# Substitutions in a minibinder against a bacterial TIM barrel protein

The target was a bacterial protein containing a xylose isomerase-like TIM barrel domain.

Target sequence: MSQKMDRRSFLAVTAATTTGLLATRTAPAADDFAGFVVGVQTYTFRNFDLEQMLKRTKELGLKSGEFYAKHIPIESQPEKLKAILALCKEYDVTPKGFGVVGFSKDHDANKKLFEFGKSIGVQYLSADPSMDSFDSLDKLCEEYKIAIAIHPHGPVGGGKRHRWWSAEQILKAVKDHHKLIGTCLDTGHLIRMATLGEKLDPAEQVKVMGDRNFALHLKDHDNKKDTDVPFGDSAGVLDVSAVLKALKAVKFTGHVAIEYEANADNPSPDMKKCVAFIKESAAKIS

Starting minibinder, 64 residues: QDKVEIKVINDEGEILPAIAVLDGDEIYLYISNEKITHVFKVEDPELKKLFKELIEEDKKEEEQ

Predicted complex (target, then binder):
Amino acid sequence: MSQKMDRRSFLAVTAATTTGLLATRTAPAADDFAGFVVGVQTYTFRNFDLEQMLKRTKELGLKSGEFYAKHIPIESQPEKLKAILALCKEYDVTPKGFGVVGFSKDHDANKKLFEFGKSIGVQYLSADPSMDSFDSLDKLCEEYKIAIAIHPHGPVGGGKRHRWWSAEQILKAVKDHHKLIGTCLDTGHLIRMATLGEKLDPAEQVKVMGDRNFALHLKDHDNKKDTDVPFGDSAGVLDVSAVLKALKAVKFTGHVAIEYEANADNPSPDMKKCVAFIKESAAKIS
Amino acid sequence: QDKVEIKVINDEGEILPAIAVLDGDEIYLYISNEKITHVFKVEDPELKKLFKELIEEDKKEEEQ
């Protein structure tokens, strides 16, 4: 009798506590980015060392990054990587990705990059692969469970098209390969293609890639002056809200890395404008 | 770590920083173009020998 009553009393308290907690959690929590994971591409802070970059990223209120080799050298020994990752944790900035890195037919070289990605815990490597790399990448994506996010690029030397100039070119190359091979679309490089007569809409490029969007470099560009501008600038053309809507439509769960290549010695004021603009854009589509 | 810092020239004539790293009996060459890094396994036996010699010379200077 008492044991049954005690067990029933315990279950009733547990159920009431759980129900009460669920009810109190229906109040909307502030979500600055409408559920998107927004970080920095650390090339934005290329004139700063690792700690200076981490401090500036934290001051922007960002908690993630796509790192590049200056801030985490690929050939670093395990003890150096441990120190780097401890510093990232101290500043509350998580390496979500790394890039841009090249891939080739050389499986052993490609494996070095995947081993490095694993050692720093990234979800993806932003990439510029050769056409003959995909058999190797299929095997490595399956083994390491790290995404390969091909980075499109605007015009190259002599005003020529880069191999990866659009979502359609990338999709054609990857559609019959491992499901973890897709894109890190760079909206600034897509915008630059208009200088060769290719008017690419970044939001439509996201939709082309569907479930193969693993990351974004969110970047606006003034094609007349050939320079990056902060989001919302009158010289820019990027419709951030349209891009965010497209990401939601394809059920994107990846990393949105802000990349700003202008004002390298002092990018933080413009980065603050970019962060504020994304927050406003995200609020409008919530 | 057995490595040596060098400079390489790409097909466009651009001089790039690089690091040659000895791992076992193999040499891996890490080449960076500002933002982009490529890794190559050195297959040419003459280049492999050269890089091993440069790494050994650098180690001897550090031991002095």

The site centred on a target strand running from Val100 to Gly102. Around it lay a loop bearing Ile74 and Glu75, a helix bearing Asp108, Ala109, Lys112 and Leu113, and a polar cluster including Asp128, His151, Asp186 and Glu259.

All structures were modelled, and every effect on binding was computed from those models rather than measured. Each substitution was made on the best design so far, called the template.

## Trial 1: p.His38Thr

His38, in the binder's fourth strand, rested against target Gly102. The substitution tended to leave predicted binding alone, and the template was kept. The pose shifted, Thr38 still met Gly102, and binder Ile36 picked up target Val101. The imidazole apparently offered little that threonine could not replace.

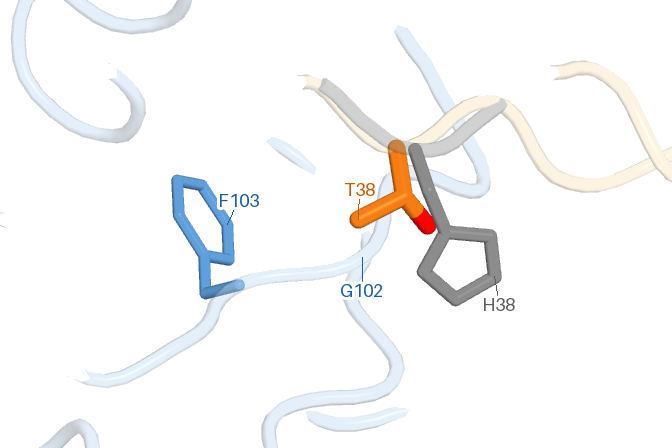
The p.His38Thr substitution near target Gly102 and Phe103, with the old side chain gray, the new one orange and target residues blue. Here and below, any dashes link polar atoms that lie close in one sampled model; a bond that most other predictions lack is treated as absent in the text.

## Trial 2: p.Tyr30Trp

Tyr30, in the binder's third strand, lay against target Ile74 and Glu75. Once it became tryptophan, the binder was predicted to grip more loosely than the template, which stayed. Trp30 kept Ile74 but lost Glu75, perhaps because the larger ring fitted this space poorly.

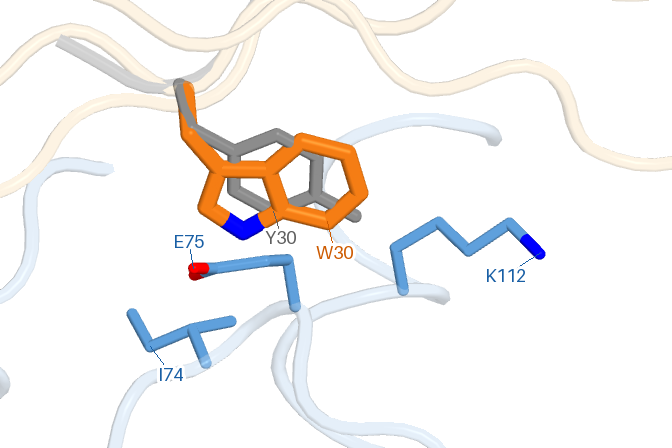
The p.Tyr30Trp substitution beside target Ile74, Glu75 and Lys112.

## Trial 3: p.Gln1Ser

The binder's N-terminal Gln1 touched and hydrogen-bonded to target Gln77. The serine variant looked like neither a better nor a worse binder in the model and was set aside. Ser1 found no lasting partner, suggesting that this terminal contact was worth little.

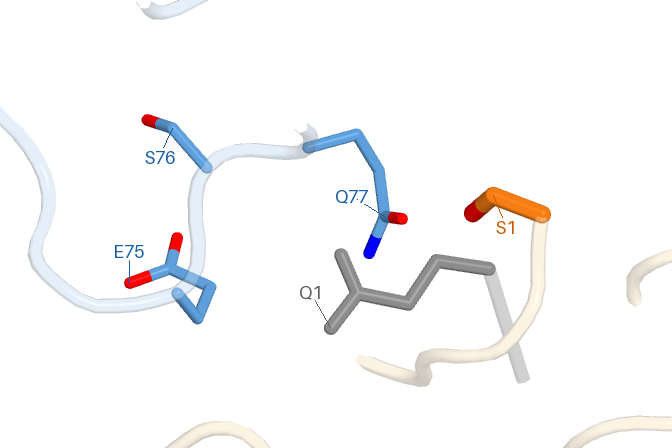
The p.Gln1Ser substitution near target Glu75, Ser76 and Gln77.

## Trial 4: p.His38Tyr

Binder His38 had contacted only target Gly102. With tyrosine engineered in, the target was predicted to find the binder a tighter partner, and this variant became the template. Tyr38 stayed on Gly102 and added a hydrogen bond to target Asp128. Its long, hydroxyl-tipped side chain probably reached a carboxylate that histidine and threonine could not.

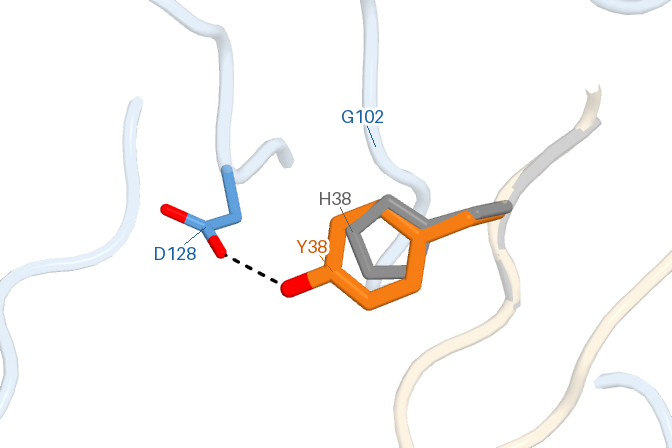
The p.His38Tyr substitution with target Gly102 and Asp128.

## Trial 5: p.Tyr30Thr

In the new template, binder Tyr30 leaned on target Ile74. Threonine here tended to worsen predicted binding and was not kept. Thr30 only grazed target Glu75, and binder Asp23 no longer packed against target Lys112. The short side chain was probably unable to cover the hydrophobic Ile74.

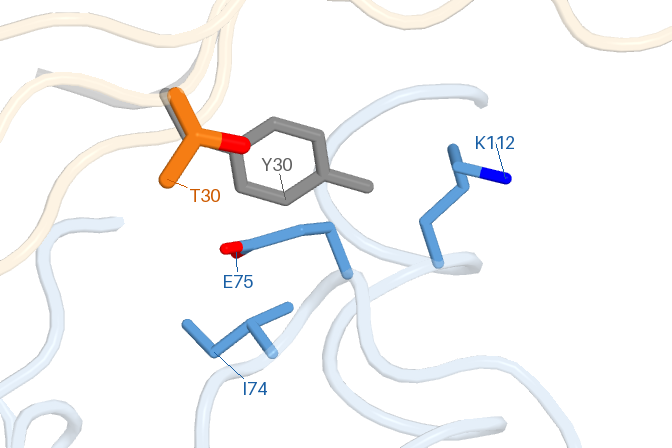
The p.Tyr30Thr substitution beside target Ile74, Glu75 and Lys112.

## Trial 6: p.Glu43Pro

Glu43, in a binder loop, sat near the like charge of target Asp106. Once proline replaced it, the modelled grip was about as tight as the template's, so nothing was carried forward. Pro43 had no persistent target contact. Any repulsion it relieved was presumably small.

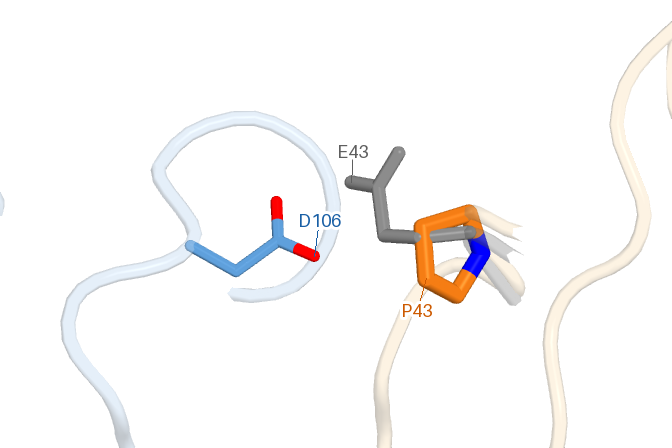
The p.Glu43Pro substitution near target Asp106.

## Trial 7: p.Tyr30Phe

This substitution removed the hydroxyl from binder Tyr30, whose partner was target Ile74. The variant looked neither better nor worse in predicted binding, and tyrosine stayed. Phe30 retained Ile74, while binder Lys35 gained a backbone hydrogen bond with target Val100. Given the tryptophan and threonine results, a single six-membered ring seemed to be the useful feature.

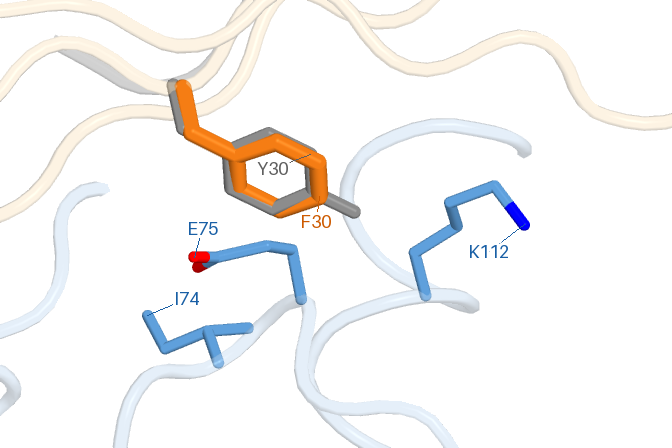
The p.Tyr30Phe substitution beside target Ile74, Glu75 and Lys112.

## Trial 8: p.Glu43Arg

Here the charge of binder Glu43, close to target Asp106, was reversed. With arginine engineered in, the binder was predicted to be an essentially unchanged partner, and the template stood. Arg43 formed a salt bridge with Asp106, but binder Lys41 lost its backbone hydrogen bond to that residue. The changes may have cancelled, or, as proline also suggested, this position mattered little.

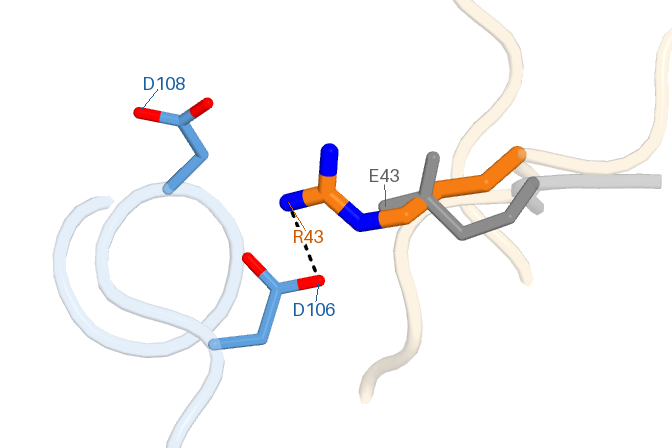
The p.Glu43Arg substitution near target Asp106 and Asp108.

## Trial 9: p.Tyr28Phe

Tyr28, in the binder's third strand, lay on the target helix at Asp108, Ala109 and Lys112. Phenylalanine tended to leave computed binding where it was and was not adopted. Phe28 kept the same neighbours, although binder Lys35 lost its salt bridge to target Glu259. The hydroxyl appeared dispensable.

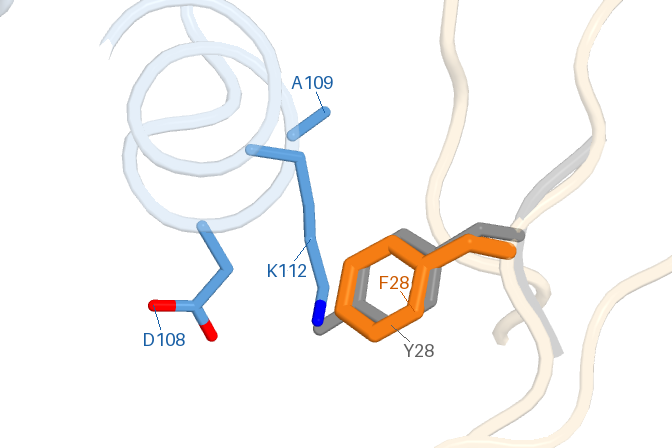
The p.Tyr28Phe substitution against target Asp108, Ala109 and Lys112.

## Trial 10: p.Ile36Tyr

Ile36, in the binder's fourth strand, packed against target Val100. Once it became tyrosine, the binder was predicted to grip more tightly, and the variant became the template, now carrying Tyr36 and Tyr38.

Tyr36 kept Val100, reached target Asp128 and hydrogen-bonded to target His151. Binder Lys35 gained a backbone hydrogen bond with Val100, a hydrogen bond to His151 and a salt bridge to target Asp186, while binder Lys41 lost its backbone bond to target Asp106. Tyrosine probably suited this spot by preserving nonpolar packing while extending a hydroxyl into the polar cluster.

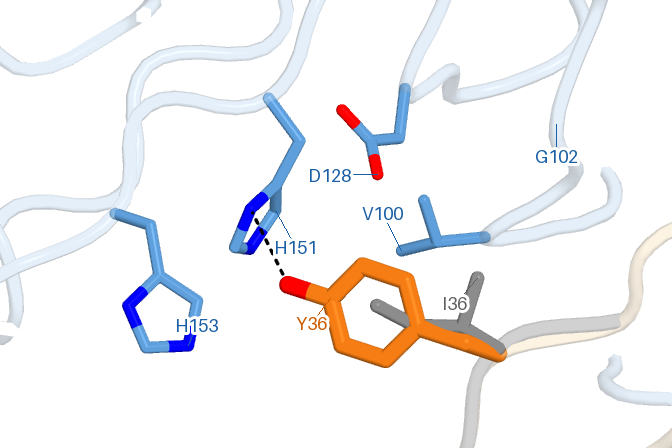
The p.Ile36Tyr substitution among target Val100, Gly102, Asp128, His151 and His153.

## Trial 11: p.Lys3Tyr

Lys3, in the binder's first strand, formed a salt bridge with target Glu75. The tyrosine variant looked level with the template in predicted binding and was dropped. Tyr3 packed on Glu75 instead, while binder Val21 lost Glu75 and binder Tyr36 lost target Asp128. The charge pair was apparently replaceable.

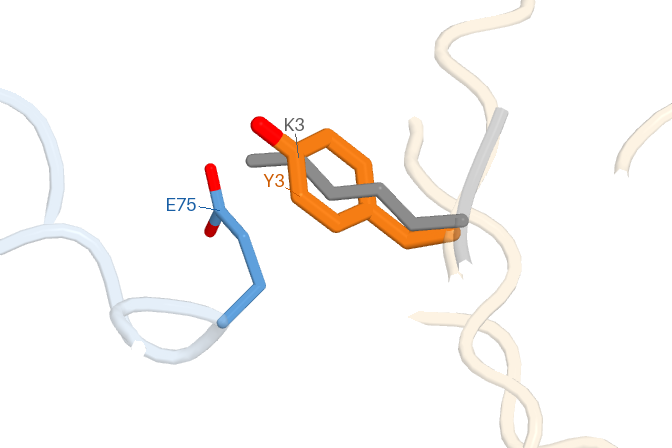
The p.Lys3Tyr substitution beside target Glu75.

## Trial 12: p.Tyr28Gln

Binder Tyr28 now rested on target Asp108 and Lys112. With glutamine engineered in, the target was predicted to find the binder a looser partner, so tyrosine stayed. Gln28 merely brushed Lys112, binder Asp23 stopped packing on that lysine, and binder Lys41 lost its salt bridge to Asp108. Binder Tyr30, Lys35 and Tyr36 gained packing elsewhere without compensating. Since phenylalanine had been tolerated, the flat ring was probably what supported contact with this helix.

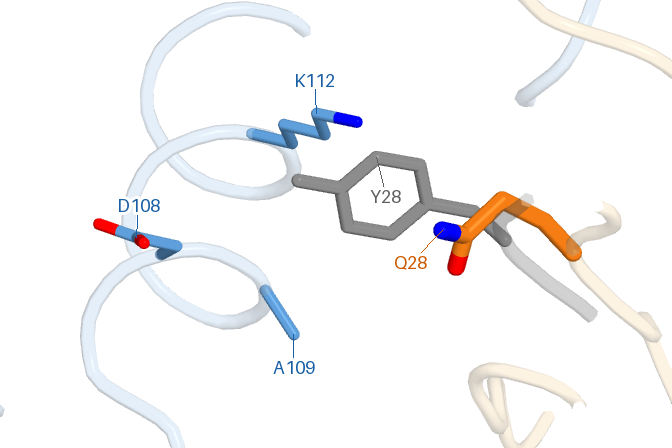
The p.Tyr28Gln substitution near target Asp108, Ala109 and Lys112.

## Trial 13: p.Lys35Gln

Lys35, in a binder loop, packed on target Tyr43, Val100 and Glu259 and bonded to Val100 through its backbone. It also hydrogen-bonded to target His151 and His217 and formed salt bridges with Asp186 and Glu259, close to the like-charged Lys219. Glutamine tended to leave predicted binding alone, and the template was retained.

Gln35 kept Tyr43, Val100 and the backbone bond, and hydrogen-bonded to Glu259. The lost salt bridges may have been offset by relief from Lys219 and by no longer having to strip water from a charge.

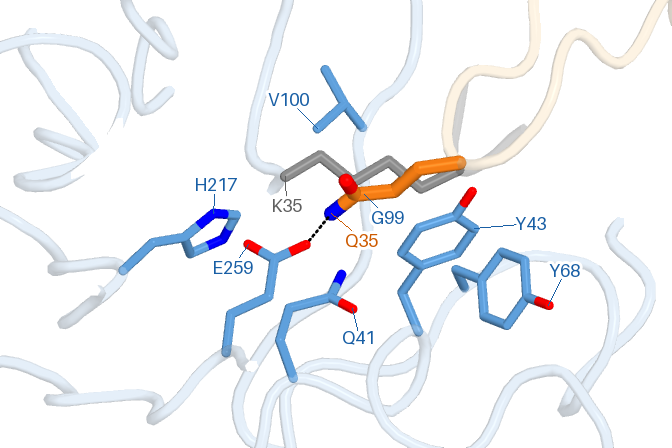
The p.Lys35Gln substitution among target Gln41, Tyr43, Tyr68, Gly99, Val100, His217 and Glu259.

## Trial 14: p.Lys41Leu

Lys41, in the binder's fourth strand, made a salt bridge with target Asp108. Once leucine took its place, the predicted grip was looser, and lysine stayed. Leu41 scarcely reached target Asp106, and the pose shifted: binder Lys35 and Tyr36 packed on target His151 and His153, respectively, and binder Glu43 moved off Asp106. A nonpolar side chain probably could not anchor this acidic edge.

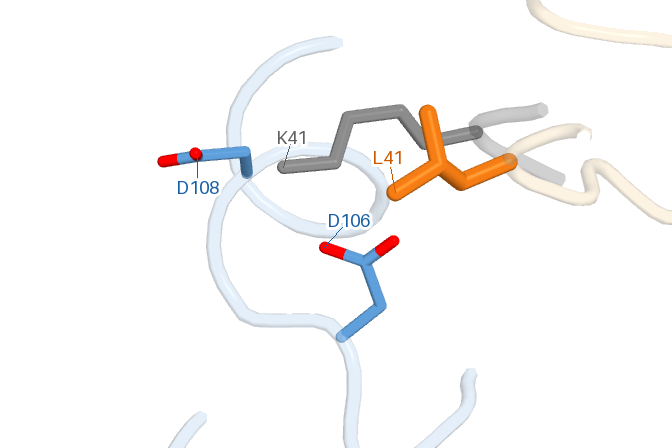
The p.Lys41Leu substitution near target Asp106 and Asp108.

## Trial 15: p.Thr37Ser

Thr37, in the binder's fourth strand, touched target Ile74 and made backbone hydrogen bonds with target Val100 and Gly102. The serine variant looked no better or worse in computed binding and was not kept. Ser37 preserved these contacts, with some reshuffling around target Tyr43, Glu75 and Lys112. Strand pairing relies on the main chain, which probably made the methyl group expendable.

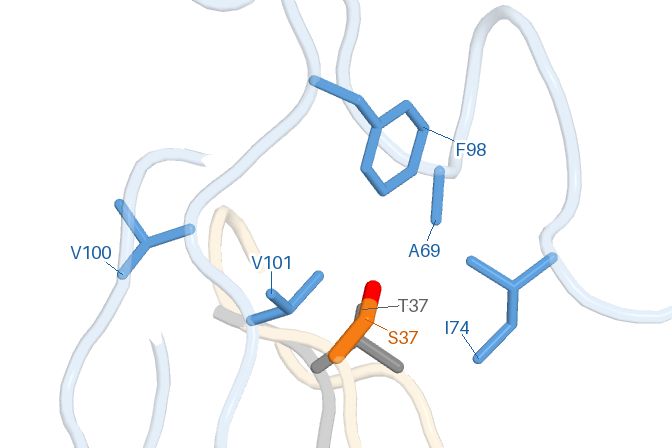
The p.Thr37Ser substitution near target Ala69, Ile74, Phe98, Val100 and Val101.

## Trial 16: p.Gln1His

Binder Gln1 now touched target Gln77 and hydrogen-bonded to the backbone of target Glu75. With histidine engineered in, the binder was predicted to be much the same partner, and the template stood. Like serine, His1 held no stable contact, again suggesting a terminus that contributed little.

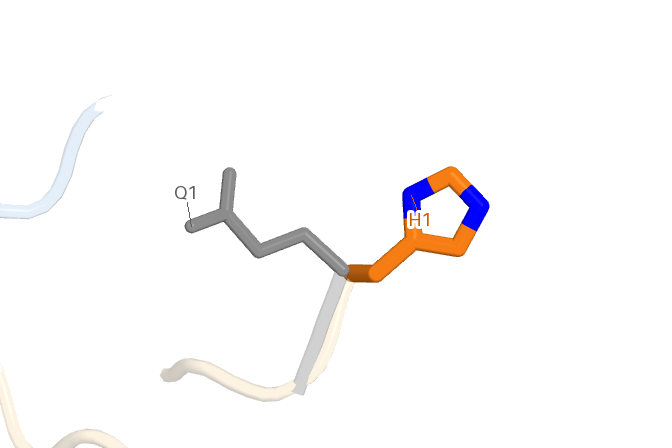
The p.Gln1His substitution, with the old binder laid onto the new pose and no target residue near enough to draw.

## Trial 17: p.Tyr30Trp

Binder Tyr30 still lay on target Ile74, now in a template carrying Tyr36 and Tyr38. Tryptophan again tended to worsen predicted binding and was discarded. Trp30 touched Ile74 and also target Lys112 and Leu113. These added contacts did not explain the loss, though the bulkier ring may have strained the fit.

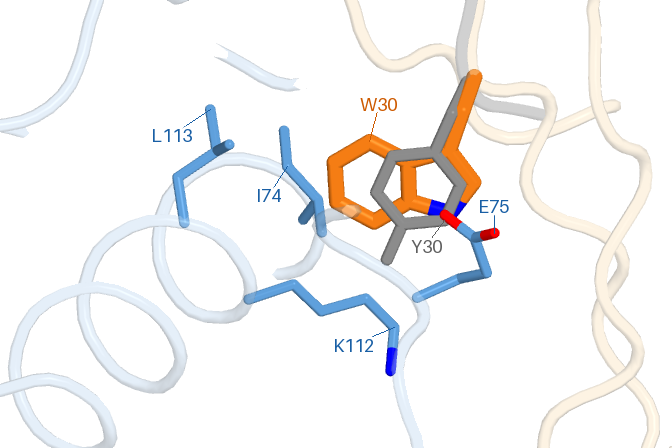
The p.Tyr30Trp substitution among target Ile74, Glu75, Lys112 and Leu113.

## The final design

The best design was p.Ile36Tyr + p.His38Tyr. It was predicted to bind far better than the starting minibinder, with a confidently modelled interface.

Final sequence: QDKVEIKVINDEGEILPAIAVLDGDEIYLYISNEKYTYVFKVEDPELKKLFKELIEEDKKEEEQ

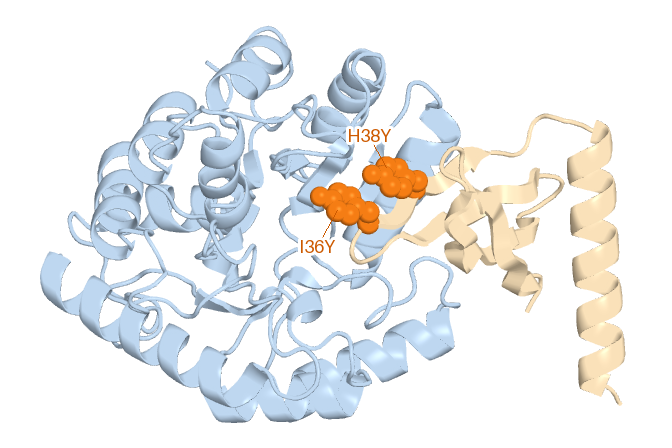
The final complex, with the target pale blue, the binder pale orange and side chains that differ from the start as orange spheres.

## What the target wanted

The predictions favored a binder strand paired through the backbone of residue 37, threonine or serine, with target Val100 and Gly102. On either side, they favored tyrosines at 36 and 38, long enough to hydrogen-bond to target His151 and Asp128. Binder Val39 packed on target Ala109 and Leu113 but was never varied.

Tyrosine or phenylalanine suited binder position 28, against the target helix, and position 30, over target Ile74. Lysine was favored at binder position 41, opposite target Asp108. The changes to avoid were glutamine at 28, threonine or tryptophan at 30, and leucine at 41.

Binder positions 1, 3, 35 and 43 tolerated the substitutions tried, even when salt bridges came or went. Overall, the predictions favored well-fitted aromatic rings around the paired strand, with hydroxyls where a polar partner lay within reach.